The target was thiol peroxidase from Listeria monocytogenes, an enzyme of a family that reduces peroxides. Its site was a patch of loops and neighboring helical residues, approached by a 124-residue nanobody.

Target sequence: MTQVTFKHNPVTLVGTERKVGDKAPNFTVVNRDLEEVTLHDYDGKVRLISVVPSIDTSVCSTQTRKFNEEASNLDNTVVLTISVDLPFAQKKWCAAEGLPNAITLSDHRDLSFGEAYGVVMKELRLLARSVFVVNAAGEIVYTEVVPEGSDHPNYEAAIEAAKKA

Starting nanobody: ELQLVESGGGLVQAGGSLTVSCAASGRTSDIIFMGWSRQAPGKERELVAGIVNNEFIFYADSVKGRFTISRDNAKNTLYLQMNSLKPEDTAMYYCAADFDLISFLSEYDDPDYWGQGTQVTVSG

A model of the two together, with the target as the first chain:
């Protein structure tokens, strides 16, 4: 079980831990138009899944901006930003940050993504900061669960994995 | 409106113990975060302990193992038990609360609701 802290205090991760080589499990999340979205809606594309505890915080905003600016230009690649924020909050953030085309997906209803990928922080009821890259065939080729939730992920490694996927 | 009133501050010898309390009134059922911040003269304010969702307990590294935070939901009262006090713990201690996690999750510890503070002075 991966040890994770937030602000240097322990949190309990819930769900199924994933490894490179796994078939990416499906999930059902909600987009900004309140429509259900699943992993399979992006079949055939490389999917960089950027997971943040809450999009309204500075590290989460930076993570979302960097991946959308640097990875969305890659061939056959989509960036999916997932948090438990309500779709309305995600939509307002995108407009305020000048990223109206960023794909933000809400796991607020039943934590479908968080449990399938083992990144629910039980005590905070938020998703642990993490990054997953799923290749066009649906295989996980990169995983990172950031050990201290207030730290940044390894942007270069994640983007490099998406390039090679 | 949510109101927070601290009590229990005072003068204590180094190595001693003290409990400060924060009574909350008004919109207490919606509180997501409650915690204690302190400010020593000439220093920036520091969040030293907090409770989120009545489940996540936060302590700053400077007080881990010495301070214990607890909350009595029936009395709407937050406590900070401070043991093994040091002169460096001398500060005004403020109770703080939020109805969401945004301030707690960010690097800017700026909760929406604050008490007036209670002075803790630790003498050598």
């Amino acid at each position: 079980m991966t040890q994770v802290t937030f602000k240097h205090n322990p949190v309990t991760l819930v769900g199924t831990e994933r490894k490179v080589g796994d078939k990416a499990p499906n999930f059902t999340v909600v987009n900004r138009d309140l429509e259900e979205v699943t992993l399979h809606d992006y079949d055939g594309k490389v999917r960089l899944i950027s997971v943040v505890p809450s999009i309204d915080t500075s590290v989460c905003s930076t993570q979302t901006r960097k991946f959308n600016e640097e990875a969305s230009n890659l061939d056959n690649t989509v960036v999916l930003t997932i948090s438990v924020d309500l779709p309305f909050a995600q939509k307002k953030w995108c407009a305020a940050e000048g990223l109206p085309n960023a794909i933000t997906l809400s796991d607020h209803r039943d934590l479908s993504f968080g449990e399938a990928y083992g990144v629910v922080m039980k005590e905070l009821r938020l998703l642990a900061r993490s990054v997953f890259v799923v290749n066009a065939a649906g295989e996980i080729v990169y995983t990172e669960v950031v050990p201290e939730g207030s730290d940044h992920p390894n942007y270069e490694a994640a983007i490099e994995a998406a390039k090679k996927a | 409106e949510l109101q927070l009133v601290e009590s229990g501050g005072g003068l204590v010898q180094a190595g001693g113990s003290l409990t400060v309390s924060c009574a909350a009134s008004g919109r207490t059922s919606d509180i997501i975060f409650m915690g204690w911040s302190r400010q020593a003269p000439g220093k920036e304010r520091e969040l030293v302990a907090g409770i989120v969702n009545n489940e996540f307990i936060f302590y700053a590294d400077s007080v881990k193992g010495r301070f214990t935070i607890s909350r009595d939901n029936a009395k709407n009262t937050l406590y900070l038990q401070m043991n093994s006090l040091k002169p460096e713990d001398t500060a005004m201690y403020y109770c703080a609360a939020d109805f969401d996690l945004i301030s707690f999750l960010s690097e800017y510890d700026d909760p929406d609701y604050w008490g007036q503070g209670t002075q803790v002075t630790v003498s050598g």

The site brought together the target's Phe6 to Val11 loop, a stretch around Thr57, and Lys122 to Leu126. Numbering is sequential along each chain and follows no antibody scheme. Every structure and outcome here was computed, and none was measured in a lab.

## Step 1: L105S

Leu105, in the binder's CDR3, rested against the target's Phe6 and Leu126. L105S was expected to weaken the complex greatly, and no reliable pose emerged. Serine was probably too small and polar to cover that hydrophobic patch.

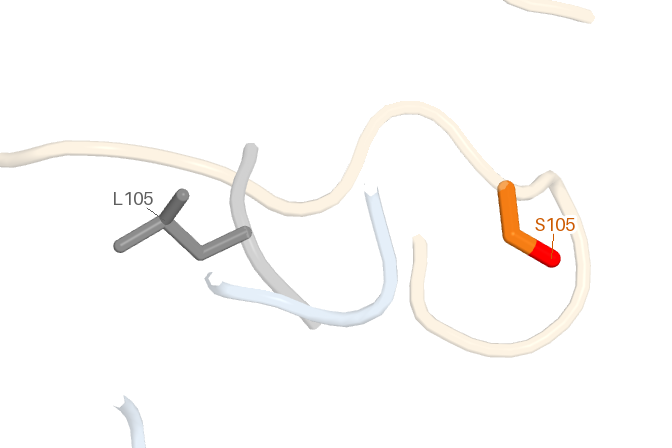
L105S, with the old binder laid onto the new pose, the old side chain gray and the new orange; target residues, blue in close-ups, are too distant to draw here. In every panel, a dashed line is a polar contact in that particular model; the description keeps to bonds found in a majority of the models.

## Step 2: N54P, I102A and S106D

The binder's Asn54, in CDR2, had no steady contact. In CDR3, Ile102 grazed the target's Asp56 and Thr57, while Ser106 leaned on Thr57 and hydrogen-bonded through its backbone to Lys7. Under these swaps, predicted binding was worse.

Pro54 packed against target residues Glu123 to Arg125 and Asp106 bonded to Ser58, but the binder's Asn53 lost its hold on Arg125 and the Glu123 backbone. Proline may have reshaped CDR2, though no swap was isolated.

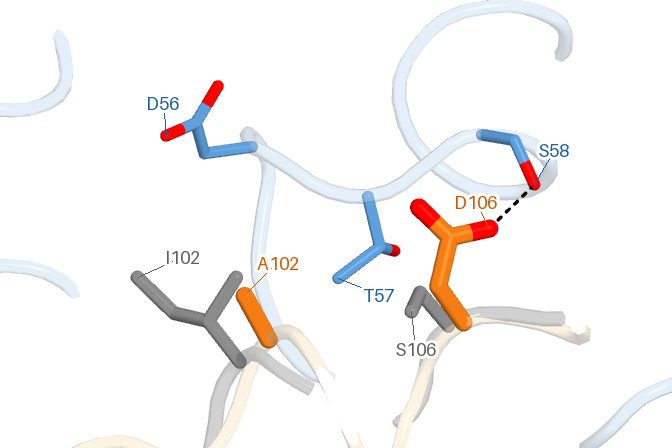
S106D and I102A beside the target's Asp56, Thr57 and Ser58.

## Step 3: I57L and E107D

Ile57 in CDR2 brushed the target's Asn9, and Glu107 in CDR3 hydrogen-bonded to its Ser58. What this pair did to modelled binding was strengthen it, making this design the current lead. Leu57 and Asp107 kept the same contacts, leaving the gain unexplained.

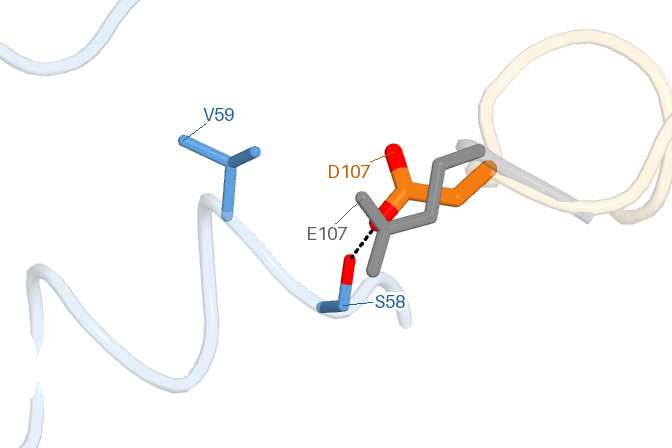
E107D with the target's Ser58 and Val59.

## Step 4: F58N

Phe58 in CDR2 lay against the target's Lys7. F58N was expected to weaken the complex severely, and the nanobody could not be placed with confidence. A ring can cover the hydrocarbon stem of lysine, which a short, polar asparagine probably could not.

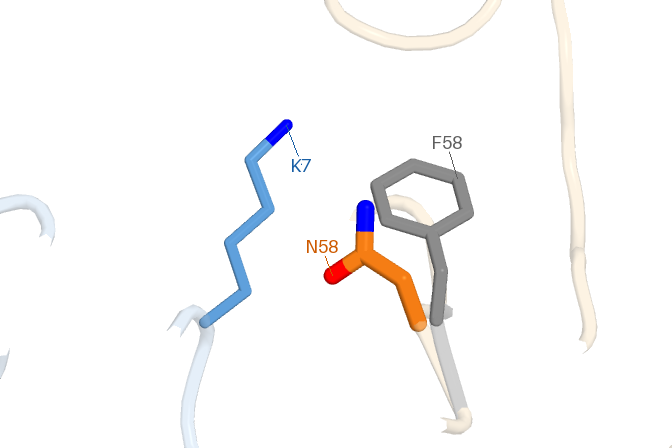
F58N and the target's Lys7, with the old binder laid onto the new pose.

## Step 5: E55G, S103R and S106D

Glu55 in CDR2 packed against the target's Glu123. In CDR3, Ser103 had no stable partner and the Ser106 backbone bonded to the target's Lys7. Under this trio, predicted binding was far worse.

Asp106 gained bonds to the target's Ser58 and Arg103 skimmed Lys7, but Gly55 lost contact, and the binder's Val52 and Asn53 gave up contacts along Glu123 to Arg125. A loosened CDR2 may have outweighed the gains.

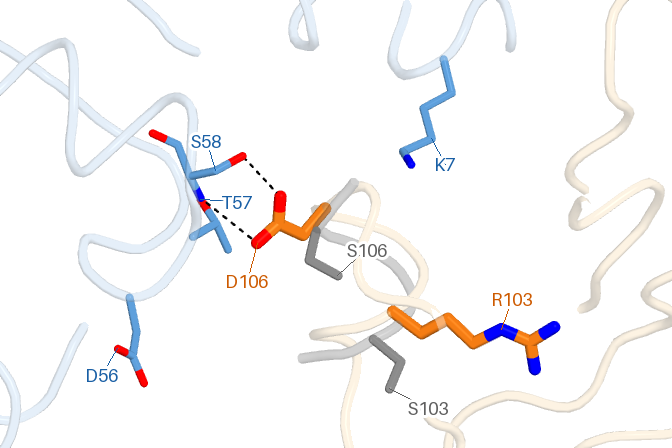
S106D and S103R near the target's Lys7, Asp56, Thr57 and Ser58.

## Step 6: M34I, F58Y and I102R

Met34 in CDR1 made no lasting contact, while the binder's Phe58 sat against the target's Lys7 and Ile102 grazed Asp56. The computed effect was stronger binding, and all three swaps entered the current lead.

Tyr58 preserved the aromatic packing on Lys7, whereas Ile34 and Arg102 had no steady partners. The contacts did not reveal which swap helped.

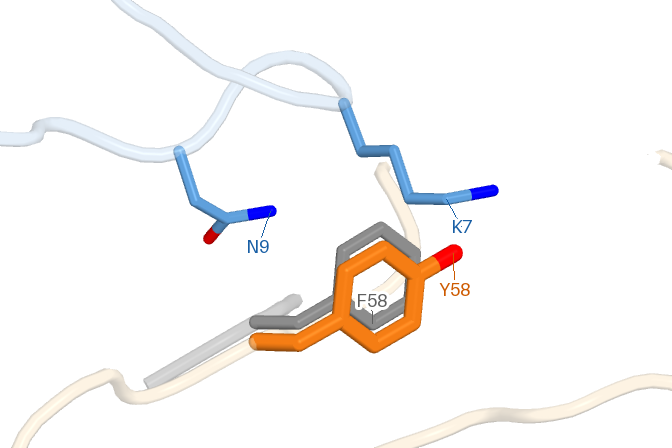
F58Y beside the target's Lys7 and Asn9.

## Step 7: Y108D

Tyr108 in CDR3 had no consistent contact with the target. Y108D was expected to leave the complex about as it was, and was not kept.

Asp108 found no partner either. The binder's Arg102 and Asp107 formed salt bridges to the target's Asp56 and Lys7 respectively, perhaps offset by lost hydrogen bonds to Leu124 and Ser58.

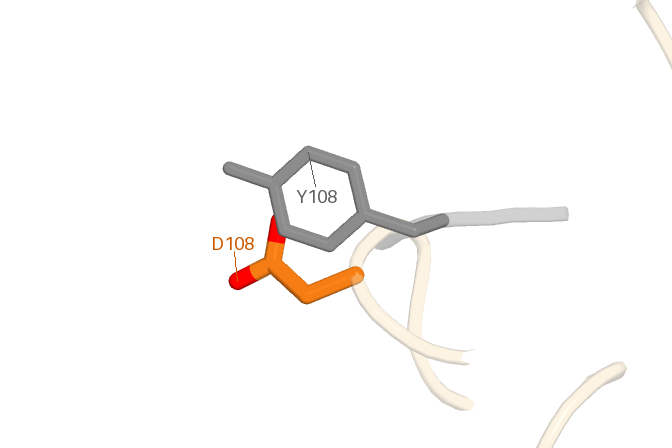
Y108D, with the old binder laid onto the new pose and no target residue near enough to draw.

## Step 8: N53E

Asn53 in CDR2 hydrogen-bonded to the backbone of the target's Glu123 and Leu124. Under N53E, modelled binding was worse.

Glu53 only brushed Glu123 and Arg125. Asparagine's amide can donate hydrogen bonds to backbone carbonyls and glutamate's carboxylate cannot, which likely explained the loss.

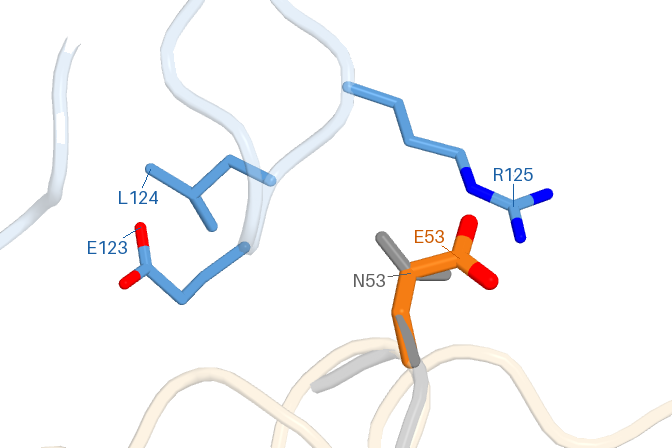
N53E with the target's Glu123, Leu124 and Arg125.

## Step 9: N53M and S106W

The binder's Asn53 held that same backbone, while Ser106 lightly touched the target's Lys7. What these swaps did to predicted binding was weaken it sharply.

Met53 lost the hydrogen bonds. Trp106 spread over the target's Phe6, Lys7, Thr57 and Ser150, but the binder's Leu101 and Leu105 came off Leu126. The missing amide, the bulky ring or both could have been responsible.

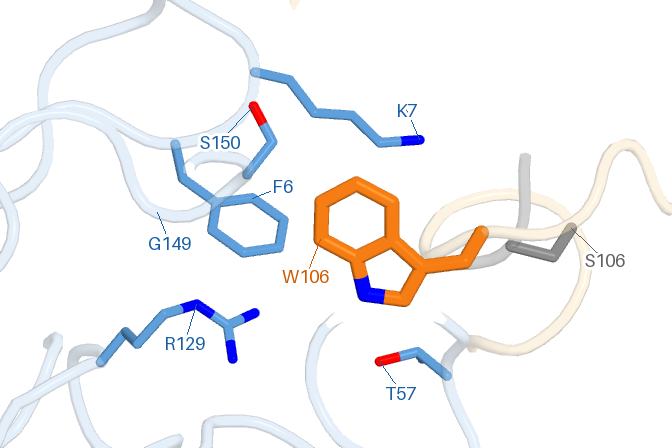
S106W among the target's Phe6, Lys7, Thr57, Arg129, Gly149 and Ser150.

## Step 10: S29F, F99Y and S106N

Ser29 in CDR1 and Phe99 in CDR3 lacked steady contacts, and Ser106 grazed the target's Lys7. These swaps were expected to leave the complex roughly unchanged, so the current lead stayed.

Asn106 settled against the target's Thr57, and the binder's Asp107 traded its Ser58 bond for a salt bridge to Lys7. Phe29 and Tyr99 remained unengaged, plausibly limiting their influence.

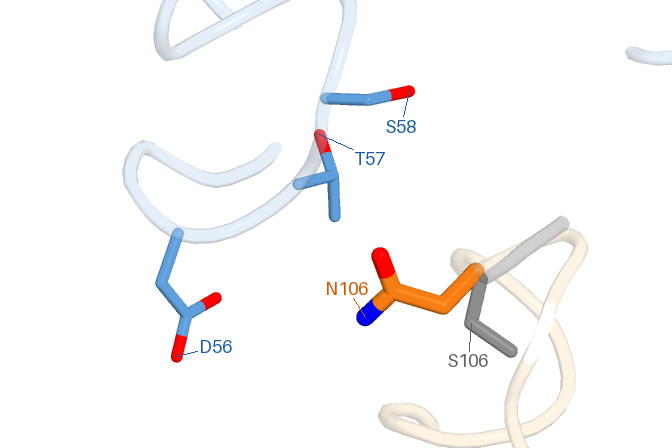
S106N near the target's Asp56, Thr57 and Ser58.

## Step 11: Y58R and D107Q

The binder's Tyr58 lay against the target's Lys7, and Asp107 bonded to Ser58. Under this pair, computed binding was far worse, with no dependable pose. Putting a positive charge in place of the ring beside lysine was a plausible cause, although Gln107 may have contributed.

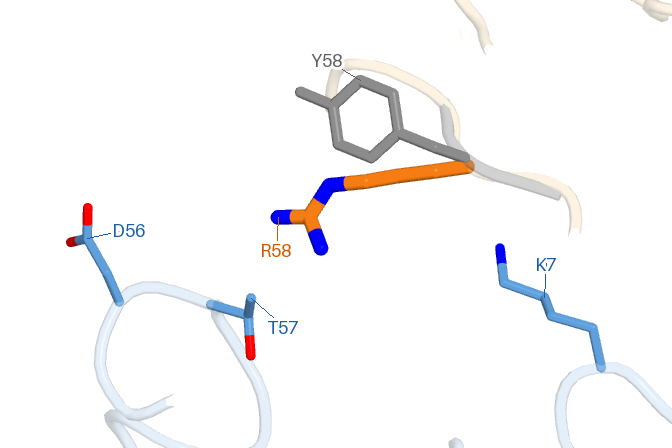
Y58R and the target's Lys7, Asp56 and Thr57, with the old binder laid onto the new pose.

## Step 12: D107E

Asp107, bonded to the target's Ser58, went back to glutamate. The swap left predicted binding essentially as it was, and the current lead kept aspartate.

Glu107 made the same bond, so either acid seemed to serve. That hinted that Leu57 mattered more in step 3, though the surrounding sequence had since changed.

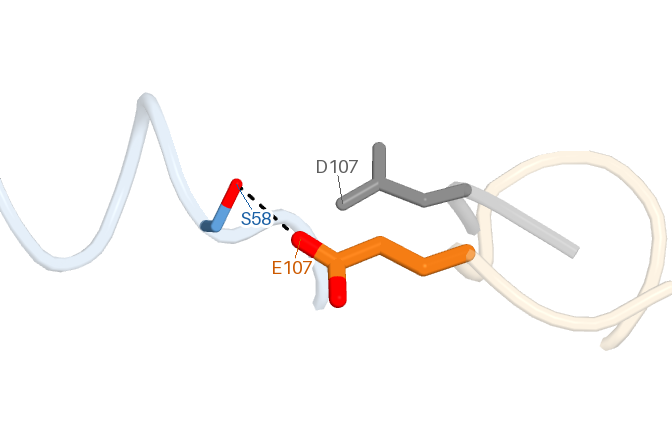
D107E beside the target's Ser58.

## Step 13: F56N, Y58R and Y59L

In CDR2, Phe56 nestled among the target's Phe6, Asn9, Val11, Glu123 and Leu124, Tyr58 covered Lys7, and the Tyr59 backbone bonded to Asn9. Replacing all three was expected to weaken the complex drastically.

No trustworthy pose remained. Lost aromatic packing was the likely cause, but the damage could not be assigned to one swap.

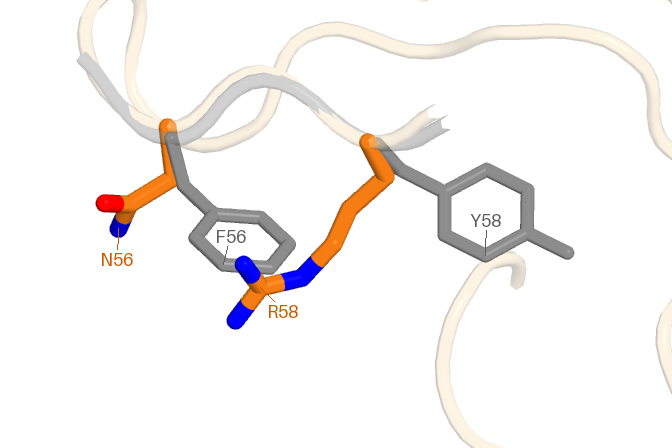
F56N and Y58R, with the old binder laid onto the new pose and no target residue within drawing range.

## Step 14: E55G

The binder's Glu55 rested on the target's Glu123. Under E55G alone, modelled binding was worse.

Gly55 scarcely reached Glu123, and the binder's Asn53 lost its bonds to the target backbone. Glycine's flexibility may have unsettled the CDR2 turn, consistent with step 5.

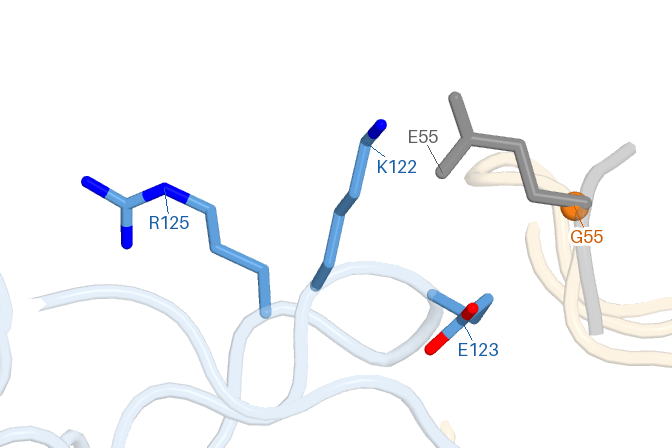
E55G with the target's Lys122, Glu123 and Arg125.

## Step 15: D109F

Asp109 in CDR3 had no regular partner on the target. What D109F did to predicted binding was strengthen it slightly, and it joined the current lead.

Phe109 made no steady contact either, and the binder's Phe104 slipped off the target's Phe6, so the contacts did not explain this small gain.

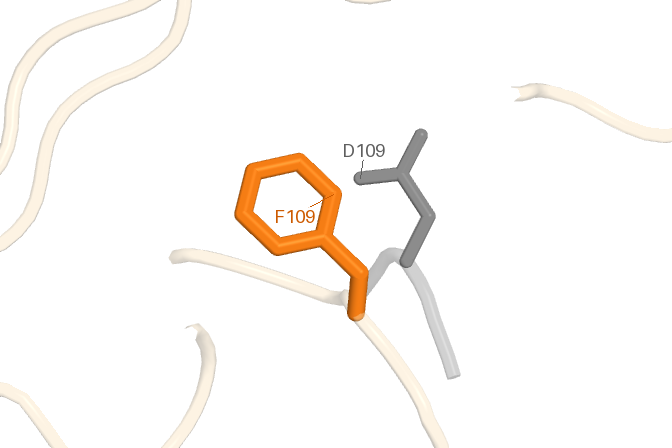
D109F, with no target residue close enough to draw.

## The resulting design

The step 15 design was the best overall, carrying M34I, I57L, F58Y, I102R, E107D and D109F. It had a confidently modelled interface and was predicted to bind far better than the start.

Final sequence: ELQLVESGGGLVQAGGSLTVSCAASGRTSDIIFIGWSRQAPGKERELVAGIVNNEFLYYADSVKGRFTISRDNAKNTLYLQMNSLKPEDTAMYYCAADFDLRSFLSDYFDPDYWGQGTQVTVSG

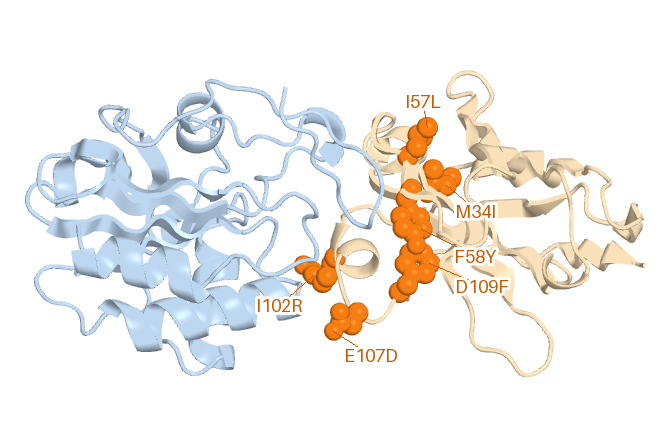
The whole final complex, with the target pale blue, the binder pale orange and side chains that differ from the start as orange spheres.

## What this target wants

The predictions favored an aromatic ring at binder position 58 against the target's Lys7, a hydrophobic leucine at 105 over Phe6 and Leu126, and asparagine at 53 to bond with the backbone around Glu123. Phe56 bridged two parts of the site, though it was never swapped alone. The binder's Val52 and Glu55 added packing, while Tyr59, Phe104 and framework Lys64 hydrogen-bonded to the target's Lys7 to Asn9 stretch. Either acid suited position 107.

The predictions disfavored small polar residues at 58 or 105, glycine at 55, and loss of the amide at 53. Extra contacts from position 106 did not rescue designs in which Asn53 had lost its grip. The gains came from conservative swaps at the interface and changes outside direct contact, with the central packing preserved.